# Mutating an antibody Fv against a predicted bacterial nucleotidyltransferase

The target is a predicted nucleotidyltransferase from bacteria, or possibly one domain of it.

Target sequence: MNHGLSEKTVEEIKGIFREHAEIDQAILYGSRAKGSYDAGSDIDIALVGNSLSLKDLLQIRIEIESLNLPYTVDLVLYHNIQSQDLIDHMNRVGRVIYDRDSRVK

Starting Fv, numbered sequentially along each chain: VH: QVQLEQSGAEVKKPGSSVKVSCKASGPNFDRYFISWVRQAPGQGLEWMGRIFTMFGTTNYAQKFQGRVTFTADKSTATSYMELRSLKSEDTAVYYCARGDVESDEAGMDVWGLGTTVTVSS VL: DIVMTQSPLSLPVIPGEPASISCRSSQSLVAKNGNNFLDWYLQKPGQSPQLLIYLASNRASGVPDRFSGSGSGTDFTLTISRVEAEDVGVYYCLQSIQAPAYTFGGGTKLEIK

Modelled complex:
């Protein structure tokens, strides 16, 4: 497992993202994207979508928390990222784990 | 402040391919969706697809799936659209257009001037 | 695919008077957060398209106050409160709720009488 998450965990999270047309892509980053994670590592996800608001982010966080996963899922809005170092990190090791229409890729 | 500069007009024969470039001036090219939109003579606008420049992830309109490829070169801040197996129906002006992923302004807010591609035998 | 239907196809106007352009979609453009994924573009003669309105009702930077967008769900309107000579061109709506199948309306040509 490159990111150390079960297929079930990933599909449950993606199931939530599918309900939000505002999400263009979800990018896994941080230790799990690099492969430097341990069992307790956070799941760091950036959501891409120009129309996503902070209110949307909070709603999505609530929905993910309702899954009762044994992980902390840390969500950020991609368009709020001001750190060039984080953008560069995502460029190098980020993984797209959700795309609104992956069949057209 | 961003401007999109497109490559010059092309005249092509049926069955060949064309590759149109779209160079962005200004910062943060890695944070764009670049969309491609075409317009046949006397016709309306037709959305072809887009690329997220950071990862090179692409979404193509179904009509073009299998015939078109978008790429992005972050080092030159240039996106490319290649359309293969050209037919006379592909004669059109091809526009590139940016969506700034960091802006709260949705939509394609910056457009290139267009590249005329003429497909004739 | 979502079909976008614009009316009228041609709209002759007298400068200084209002104009309205309709765009209807075959499916709802409203997302879960309440946003309508409907943009309006203007293509002036001999020019590239330019963004006027995004998310149904928000004016893009630099767009004059005389342009406004309204509507929700499947029925949208672009209104120009007082048409000026520089407003001539073809107006297109675009739905962006269904990637990668974004679709434009057929266009509305605004002309000066």

Every structure here, and every gain, loss or tie, is a computational estimate rather than a measurement.

## Round 1: H:V101F

H:V101F makes the antibody less likely to bind, by the model. (H: and L: mark its heavy and light chains; unprefixed residues are the target's.) In CDR-H3, H:V101 rests against V48 and Y78, and with phenylalanine the complex cannot be modelled reliably. The ring may be too large for this spot. The starting design remains the template, the best design so far.

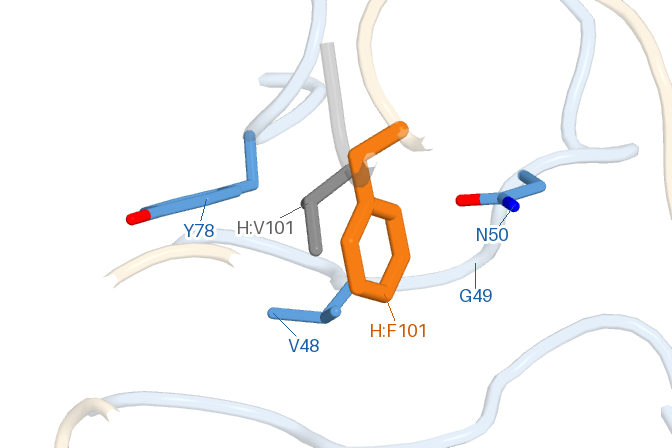
H:V101F beside V48, N50 and Y78, with the old side chain gray, the new one orange and target residues blue. Each close-up shows one of several predicted models, with close polar atoms joined by dashes; the text follows the consensus of the predictions, so the two can differ.

## Round 2: H:E102W + H:S103H + L:K32W

With H:E102W + H:S103H + L:K32W, the model finds binding less likely. Tryptophan cannot keep the salt bridge from L:K32, in CDR-L1, to E63. The CDR-H3 mutations add bulk where H:S103 hydrogen-bonds through its backbone to N50. No dependable structure emerges to show which matters, and the template stays.

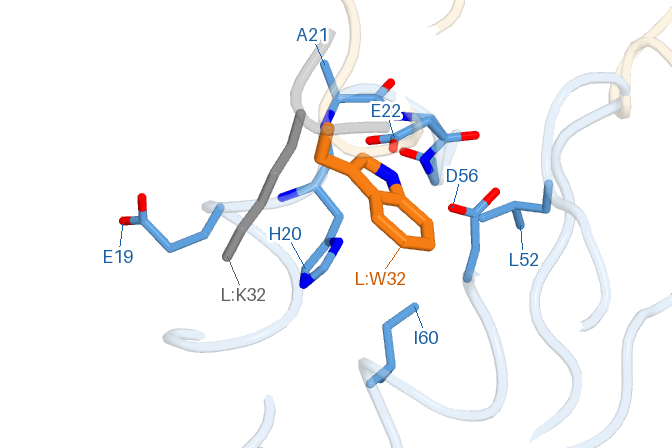
L:K32W, laid onto the template's pose, near E19, H20 and E22.

## Round 3: H:F55I + H:T58Q + L:I97Y

H:F55I + H:T58Q + L:I97Y lowers the predicted likelihood of binding and is dropped. H:F55, in CDR-H2, covers I27, G94 and V96, a nonpolar patch that isoleucine may fill less well. H:T58 has no lasting contact, and L:I97 bonds to R100 through its backbone. The variant's placement is too uncertain to separate the effects.

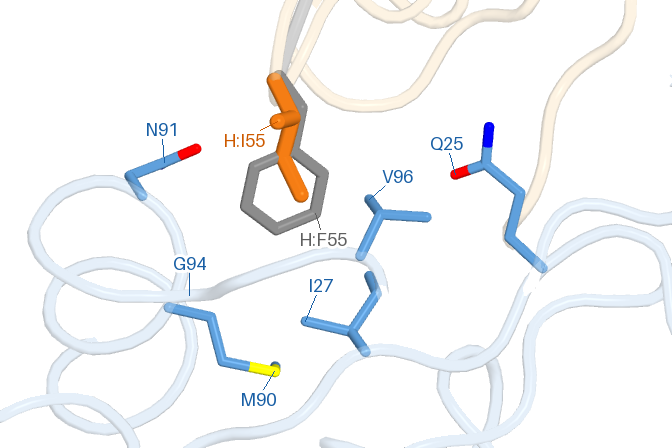
H:F55I with I27, G94 and V96.

## Round 4: H:N59T

By the model, H:N59T is more likely to bind, and it becomes the template. The CDR-H2 asparagine only grazes D99 and D101, whereas threonine packs against D101 and hydrogen-bonds to it. A short side chain with a hydroxyl seems to suit this carboxylate, enough to outweigh the loss of L:P100's contact with it.

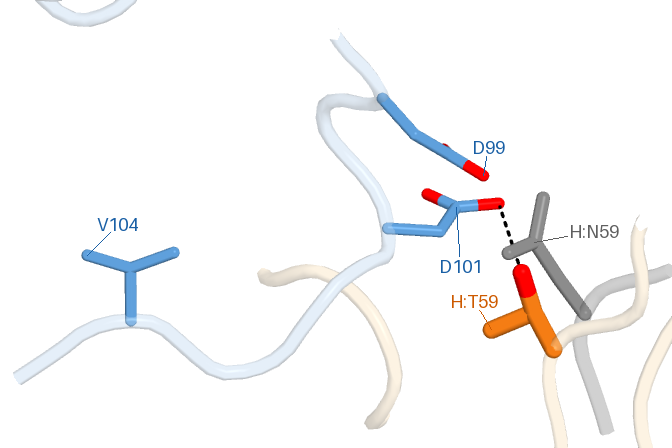
H:N59T near D99 and D101.

## Round 5: H:T59W + H:S103Q + L:A99Y

The model rates H:T59W + H:S103Q + L:A99Y much less likely to bind, so the template stands. Tryptophan removes the hydroxyl that bonds to D101, and tyrosine replaces a small CDR-L3 alanine lying against R100 and D101. Crowding is plausible, but H:S103 changes too and there is no trustworthy structure to consult.

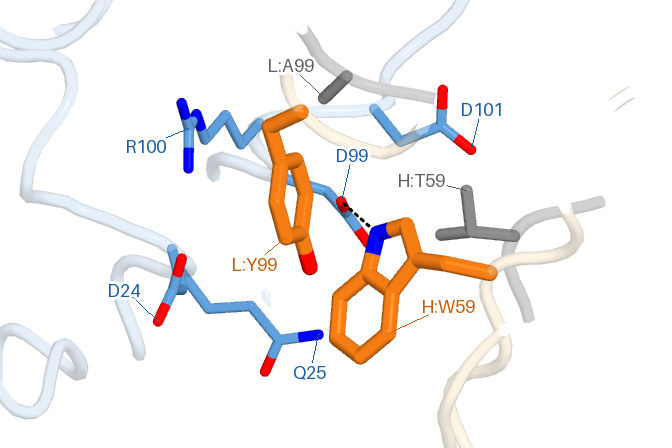
H:T59W and L:A99Y around D99, R100 and D101.

## Round 6: H:R31V + H:A106S + L:L55M

Predicted binding becomes far less likely with H:R31V + H:A106S + L:L55M, and the set is discarded. In CDR-H1, H:R31 bonds to Q84 and lies against I87, and valine has neither its reach nor its polar tip. H:A106 brushes N50, while L:L55 in CDR-L2 packs against S51. The model cannot place the variant, leaving the cause open.

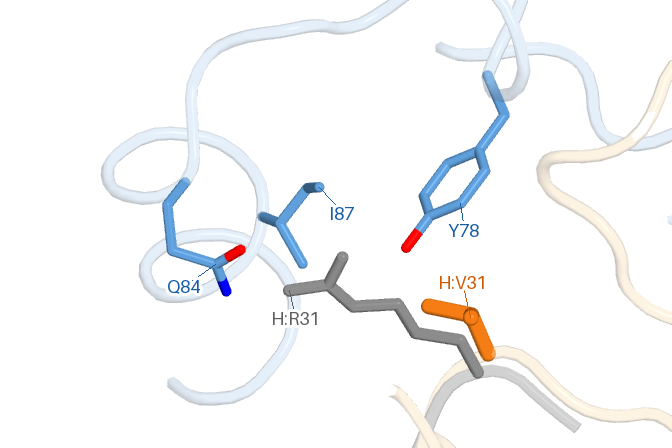
H:R31V with Y78, Q84 and I87.

## Round 7: H:S103G

H:S103G alone leaves the antibody much less likely to bind in the model, and serine is kept. Its bond to N50 uses the backbone, which glycine also has, yet no reliable complex forms. Serine may help hold CDR-H3 in shape, which would also fit the losses in the sets containing histidine or glutamine here.

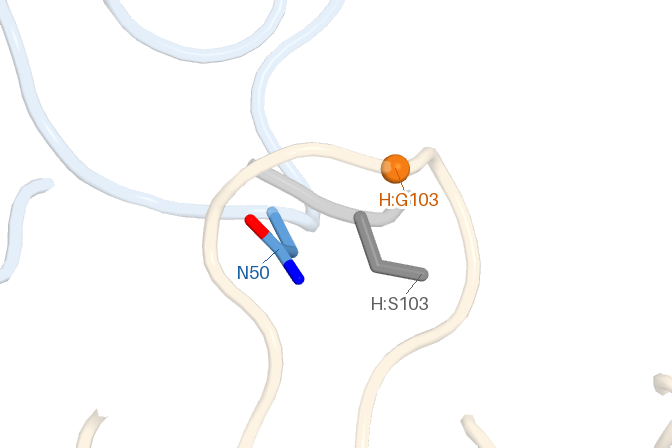
H:S103G next to N50.

## Round 8: H:T59F + H:S103A + L:A101F

H:T59F + H:S103A + L:A101F is far less likely to bind, the model estimates, and is set aside. Phenylalanine cannot reproduce H:T59's hydrogen bond to D101, the serine beside N50 is again replaced, and L:A101 has no stable contact to lose. With the binding geometry unresolved, any of the three could contribute.

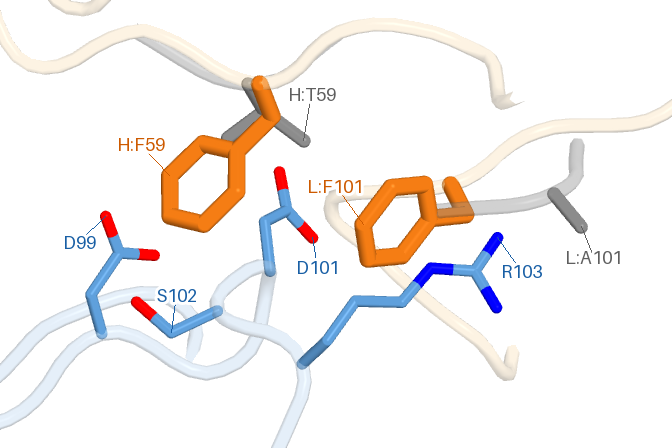
H:T59F and L:A101F, laid onto the template's pose, near D99, D101 and R103.

## Round 9: H:D30Y + L:A31S + L:A99T

H:D30Y + L:A31S + L:A99T raises the modelled likelihood of binding and is carried forward. H:Y30 trades the aspartate's hydrogen bond to N91 for packing on I87, while H:R31 loses its contacts with Q84 and I87. L:S31 bonds to E22, which alanine only skims, and L:T99 stays against D101.

Elsewhere, L:N33 gains a bond to H20, L:N35 gains one to E22, and H:E102 settles against Y78. More hydrogen-bond donors around E22 may help, though the three mutations share the credit.

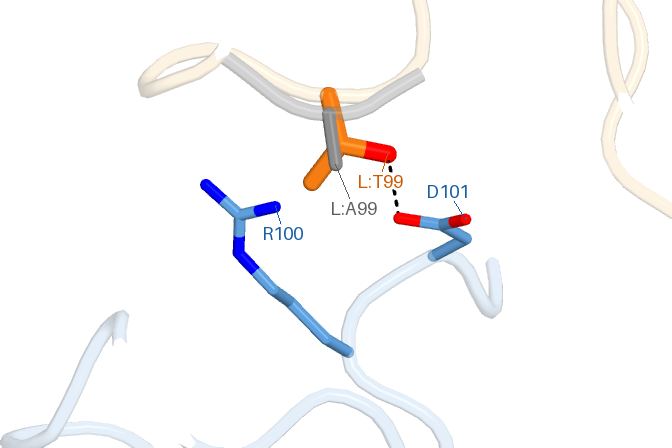
L:A99T beside R100 and D101.

## Round 10: H:F55R + H:D100S + L:T99Y

For H:F55R + H:D100S + L:T99Y, the model makes binding much less likely, and the template is retained. H:R55 gives up the I27, G94 and V96 patch for bonds to the backbone of N91, R92 and G94. H:S100 keeps the backbone bond to N50, and L:Y99 lies against R100 and D101.

The antibody shifts, separating H:M54 from Y78 and breaking the bonds from H:T57 to Q25 and H:T59 to D101. The new polar contacts apparently do not repay these losses.

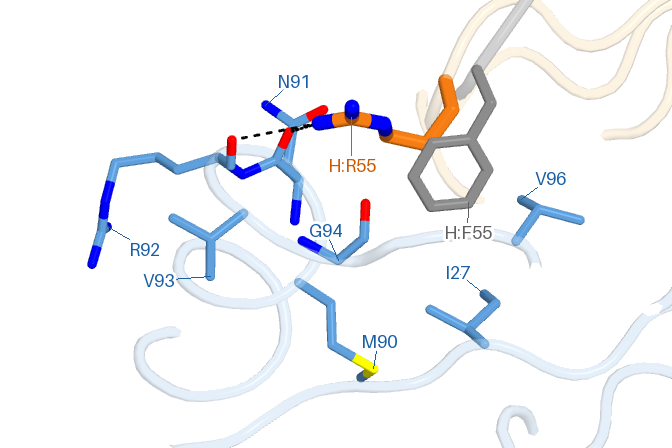
H:F55R among I27, N91, R92, G94 and V96.

## Round 11: H:Y30G + H:R50K + H:D100E

A much lower predicted likelihood of binding follows H:Y30G + H:R50K + H:D100E, so none is kept. In CDR-H2, H:R50 forms salt bridges with both D24 and D101, while lysine holds only D24. Arginine's broad charged group probably spans the pair better. H:G30 exchanges packing on I87 for a backbone bond to Y78, and H:E100 preserves the bond to N50. H:R31 gains contacts, but H:E102 leaves Y78.

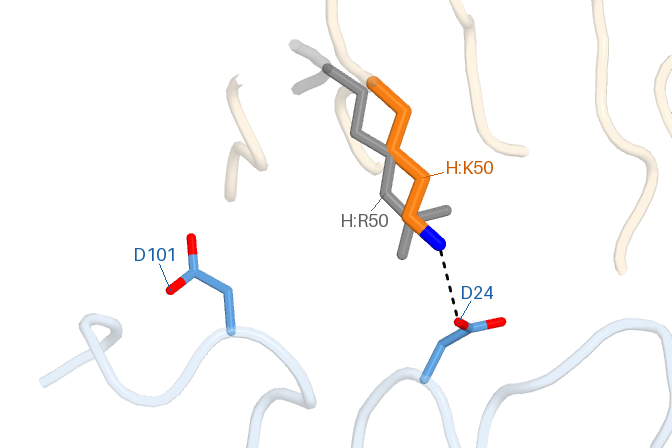
H:R50K with D24 and D101.

## Round 12: H:G99V + H:E105Q + L:N35K

H:G99V + H:E105Q + L:N35K gives a new template, more likely to bind according to the model. In CDR-L1, L:N35 offers one hydrogen bond to E22. Lysine forms salt bridges with E22 and D56 and bonds to the backbone of S51, a natural match for an acidic site. H:V99 and H:Q105 only graze N50, and H:V101 loses a backbone bond to it. The lysine is the likeliest contributor, but it is not tested alone.

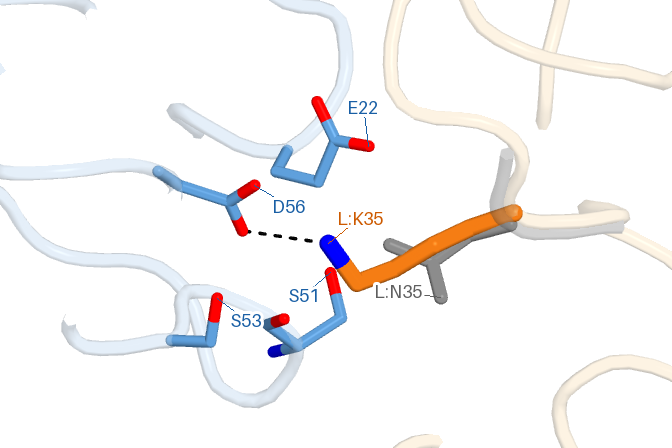
L:N35K among E22, S51 and D56.

## Round 13: H:E102H + L:K32R + L:I97L

The model finds H:E102H + L:K32R + L:I97L more likely to bind, and the template takes all three. H:H102 extends the glutamate's packing on Y78 to H79 and bonds to the backbone of I81. L:K32 by now merely brushes E19, whereas arginine packs against it and restores the salt bridge to E63. L:L97 keeps the backbone bond to R100, and H:Q105 gains one to N50. Both the ring and the longer cation may help.

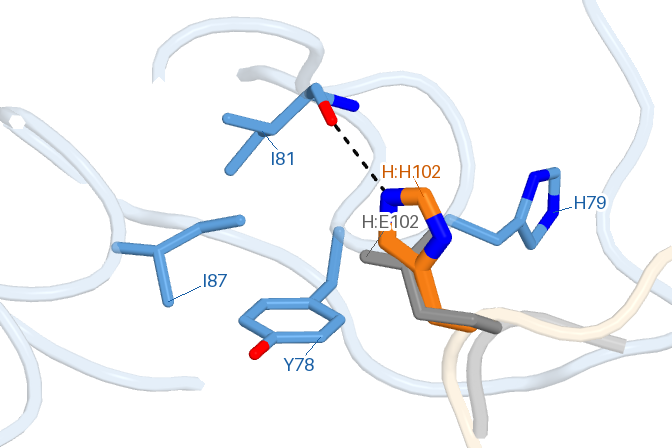
H:E102H with Y78, H79 and I81.

## Round 14: H:F33M + H:V99I + L:R32F

With H:F33M + H:V99I + L:R32F, binding is less likely by the model, and the template holds. L:F32 loses the E63 salt bridge and hardly reaches E19. Like the earlier tryptophan, it offers no charge to these glutamates, which may explain part of the drop. In CDR-H1, H:M33 contacts Q25 instead of D24, while H:I99 still only grazes N50. L:N33 also loses its packing on D56.

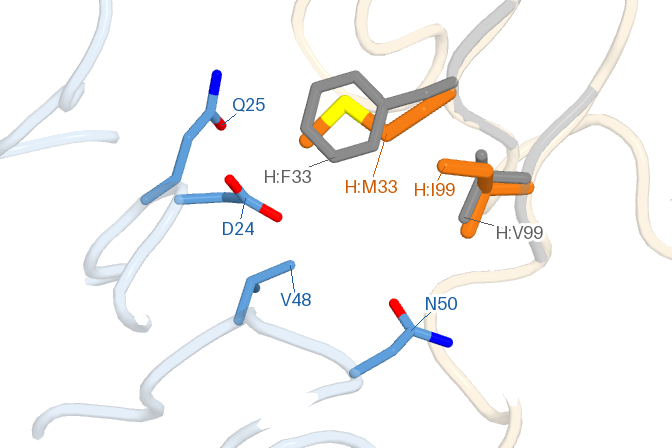
H:F33M and H:V99I with D24, Q25, V48 and N50.

## Round 15: H:R31F + L:S31R + L:P100N

H:R31F + L:S31R + L:P100N is rejected as far less likely to bind in the model. H:R31 and L:P100 have little or no target contact in the template, and L:S31 bonds to E22. Arginine suits that glutamate in charge but may not fit, and losing proline may loosen CDR-L3. Without a credible structure, both ideas are conjecture.

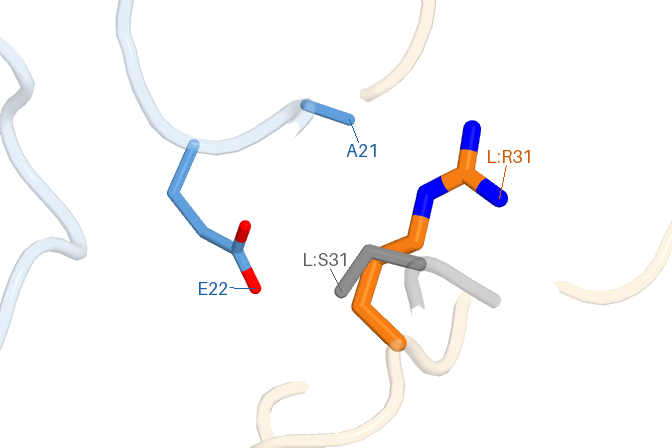
L:S31R beside A21 and E22.

## Round 16: L:F37L

L:F37L sharply lowers the modelled likelihood of binding, so phenylalanine stays. The CDR-L1 ring packs against A21 and E22, while leucine barely reaches A21 and R100. Nearby, L:K35 loses its salt bridge to E22 and its bond to the S51 backbone. The ring seems both to fill space and to support its neighbour.

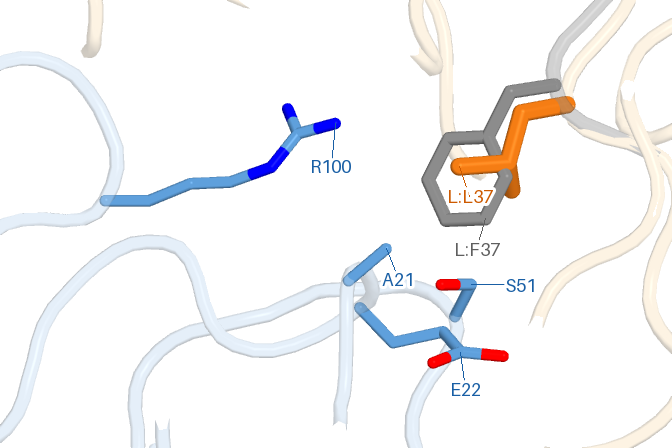
L:F37L with A21, E22, S51 and R100.

## Round 17: H:R31M + L:F37E + L:L55M

The model judges H:R31M + L:F37E + L:L55M much less likely to bind, and the template is unchanged. L:E37 bonds to S51 but abandons the packing on A21 and E22, and brings negative charge to an acidic area. L:K35 stops packing on E22, and the bonds from L:N33 to H20 and H:Q105 to N50 disappear. H:M31 gains I87, and L:M55 keeps S51. Given the leucine result, losing the ring is a likely cause.

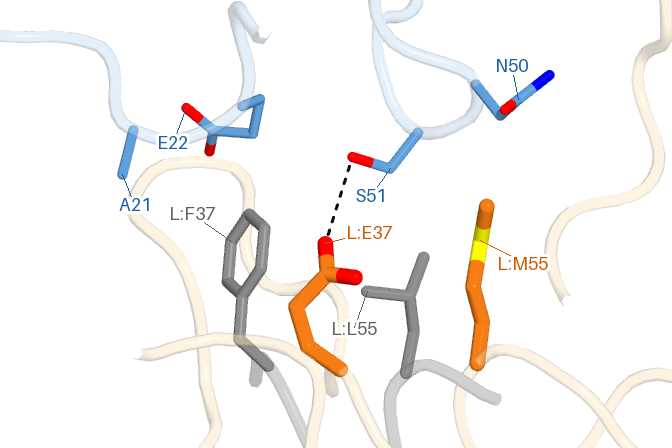
L:F37E and L:L55M with A21, E22, N50 and S51.

## Round 18: H:T57V

H:T57V is about as likely to bind as the template, by the model, and is not adopted. Valine resembles this CDR-H2 threonine in shape but lacks its hydroxyl, so the bond to Q25 gives way to glancing contacts with Q25, V96 and D99. That hydrogen bond appears to contribute little.

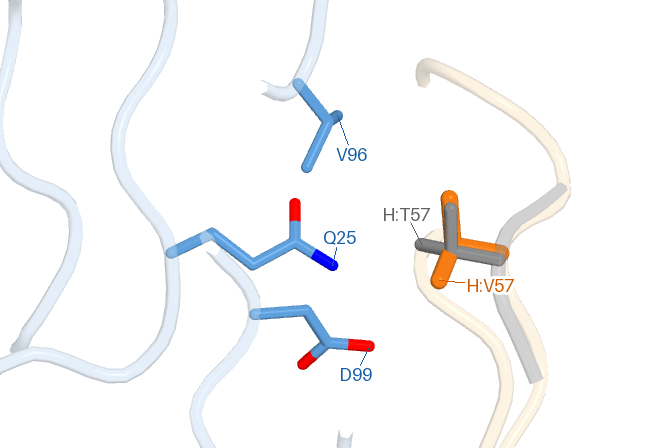
H:T57V near Q25, V96 and D99.

## The final design

The best design is the template from round 13, predicted to be far more likely to bind than the start, with a confidently modelled interface. It carries H:D30Y + H:N59T + H:G99V + H:E102H + H:E105Q and L:A31S + L:K32R + L:N35K + L:I97L + L:A99T.

Final sequences: VH: QVQLEQSGAEVKKPGSSVKVSCKASGPNFYRYFISWVRQAPGQGLEWMGRIFTMFGTTTYAQKFQGRVTFTADKSTATSYMELRSLKSEDTAVYYCARVDVHSDQAGMDVWGLGTTVTVSS VL: DIVMTQSPLSLPVIPGEPASISCRSSQSLVSRNGKNFLDWYLQKPGQSPQLLIYLASNRASGVPDRFSGSGSGTDFTLTISRVEAEDVGVYYCLQSLQTPAYTFGGGTKLEIK

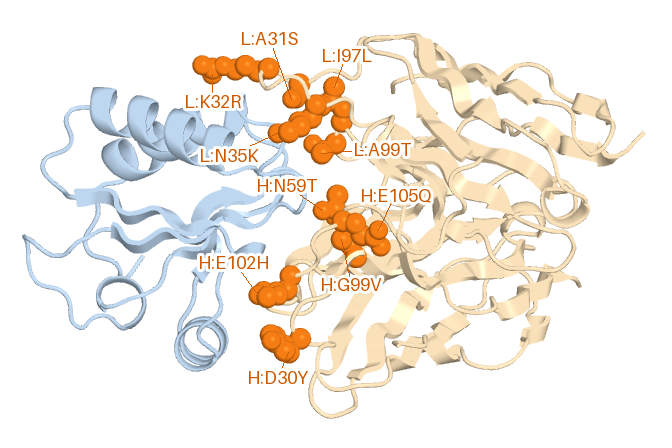
The final complex, with the target pale blue, the antibody pale orange and the mutated side chains as orange spheres.

## What this target wants from a binder

The predictions favor positive charges and hydrogen-bond donors facing the target's acidic residues: L:R32 at E63, L:K35 at E22 and D56, L:S31 and L:N33 at E22, H:R50 across D24 and D101, and H:T59 at D101. They also favor well-fitted packing, with L:F37 on A21 and E22, H:F55 on I27, G94 and V96, H:Y30 on I87, and H:V101 and H:H102 on Y78. Backbone bonds from CDR-H3 to N50 and from CDR-L3 to R100 complete the interface.

Single mutations give the firmest guidance: prefer threonine to asparagine at H:59, and keep valine at H:101, serine at H:103 and phenylalanine at L:37, while H:57 tolerates valine. More tentatively, since the evidence comes from combinations, the predictions argue against large aromatics at H:59, L:32 and L:99, and against trading the ring of H:F55 for a smaller or charged side chain.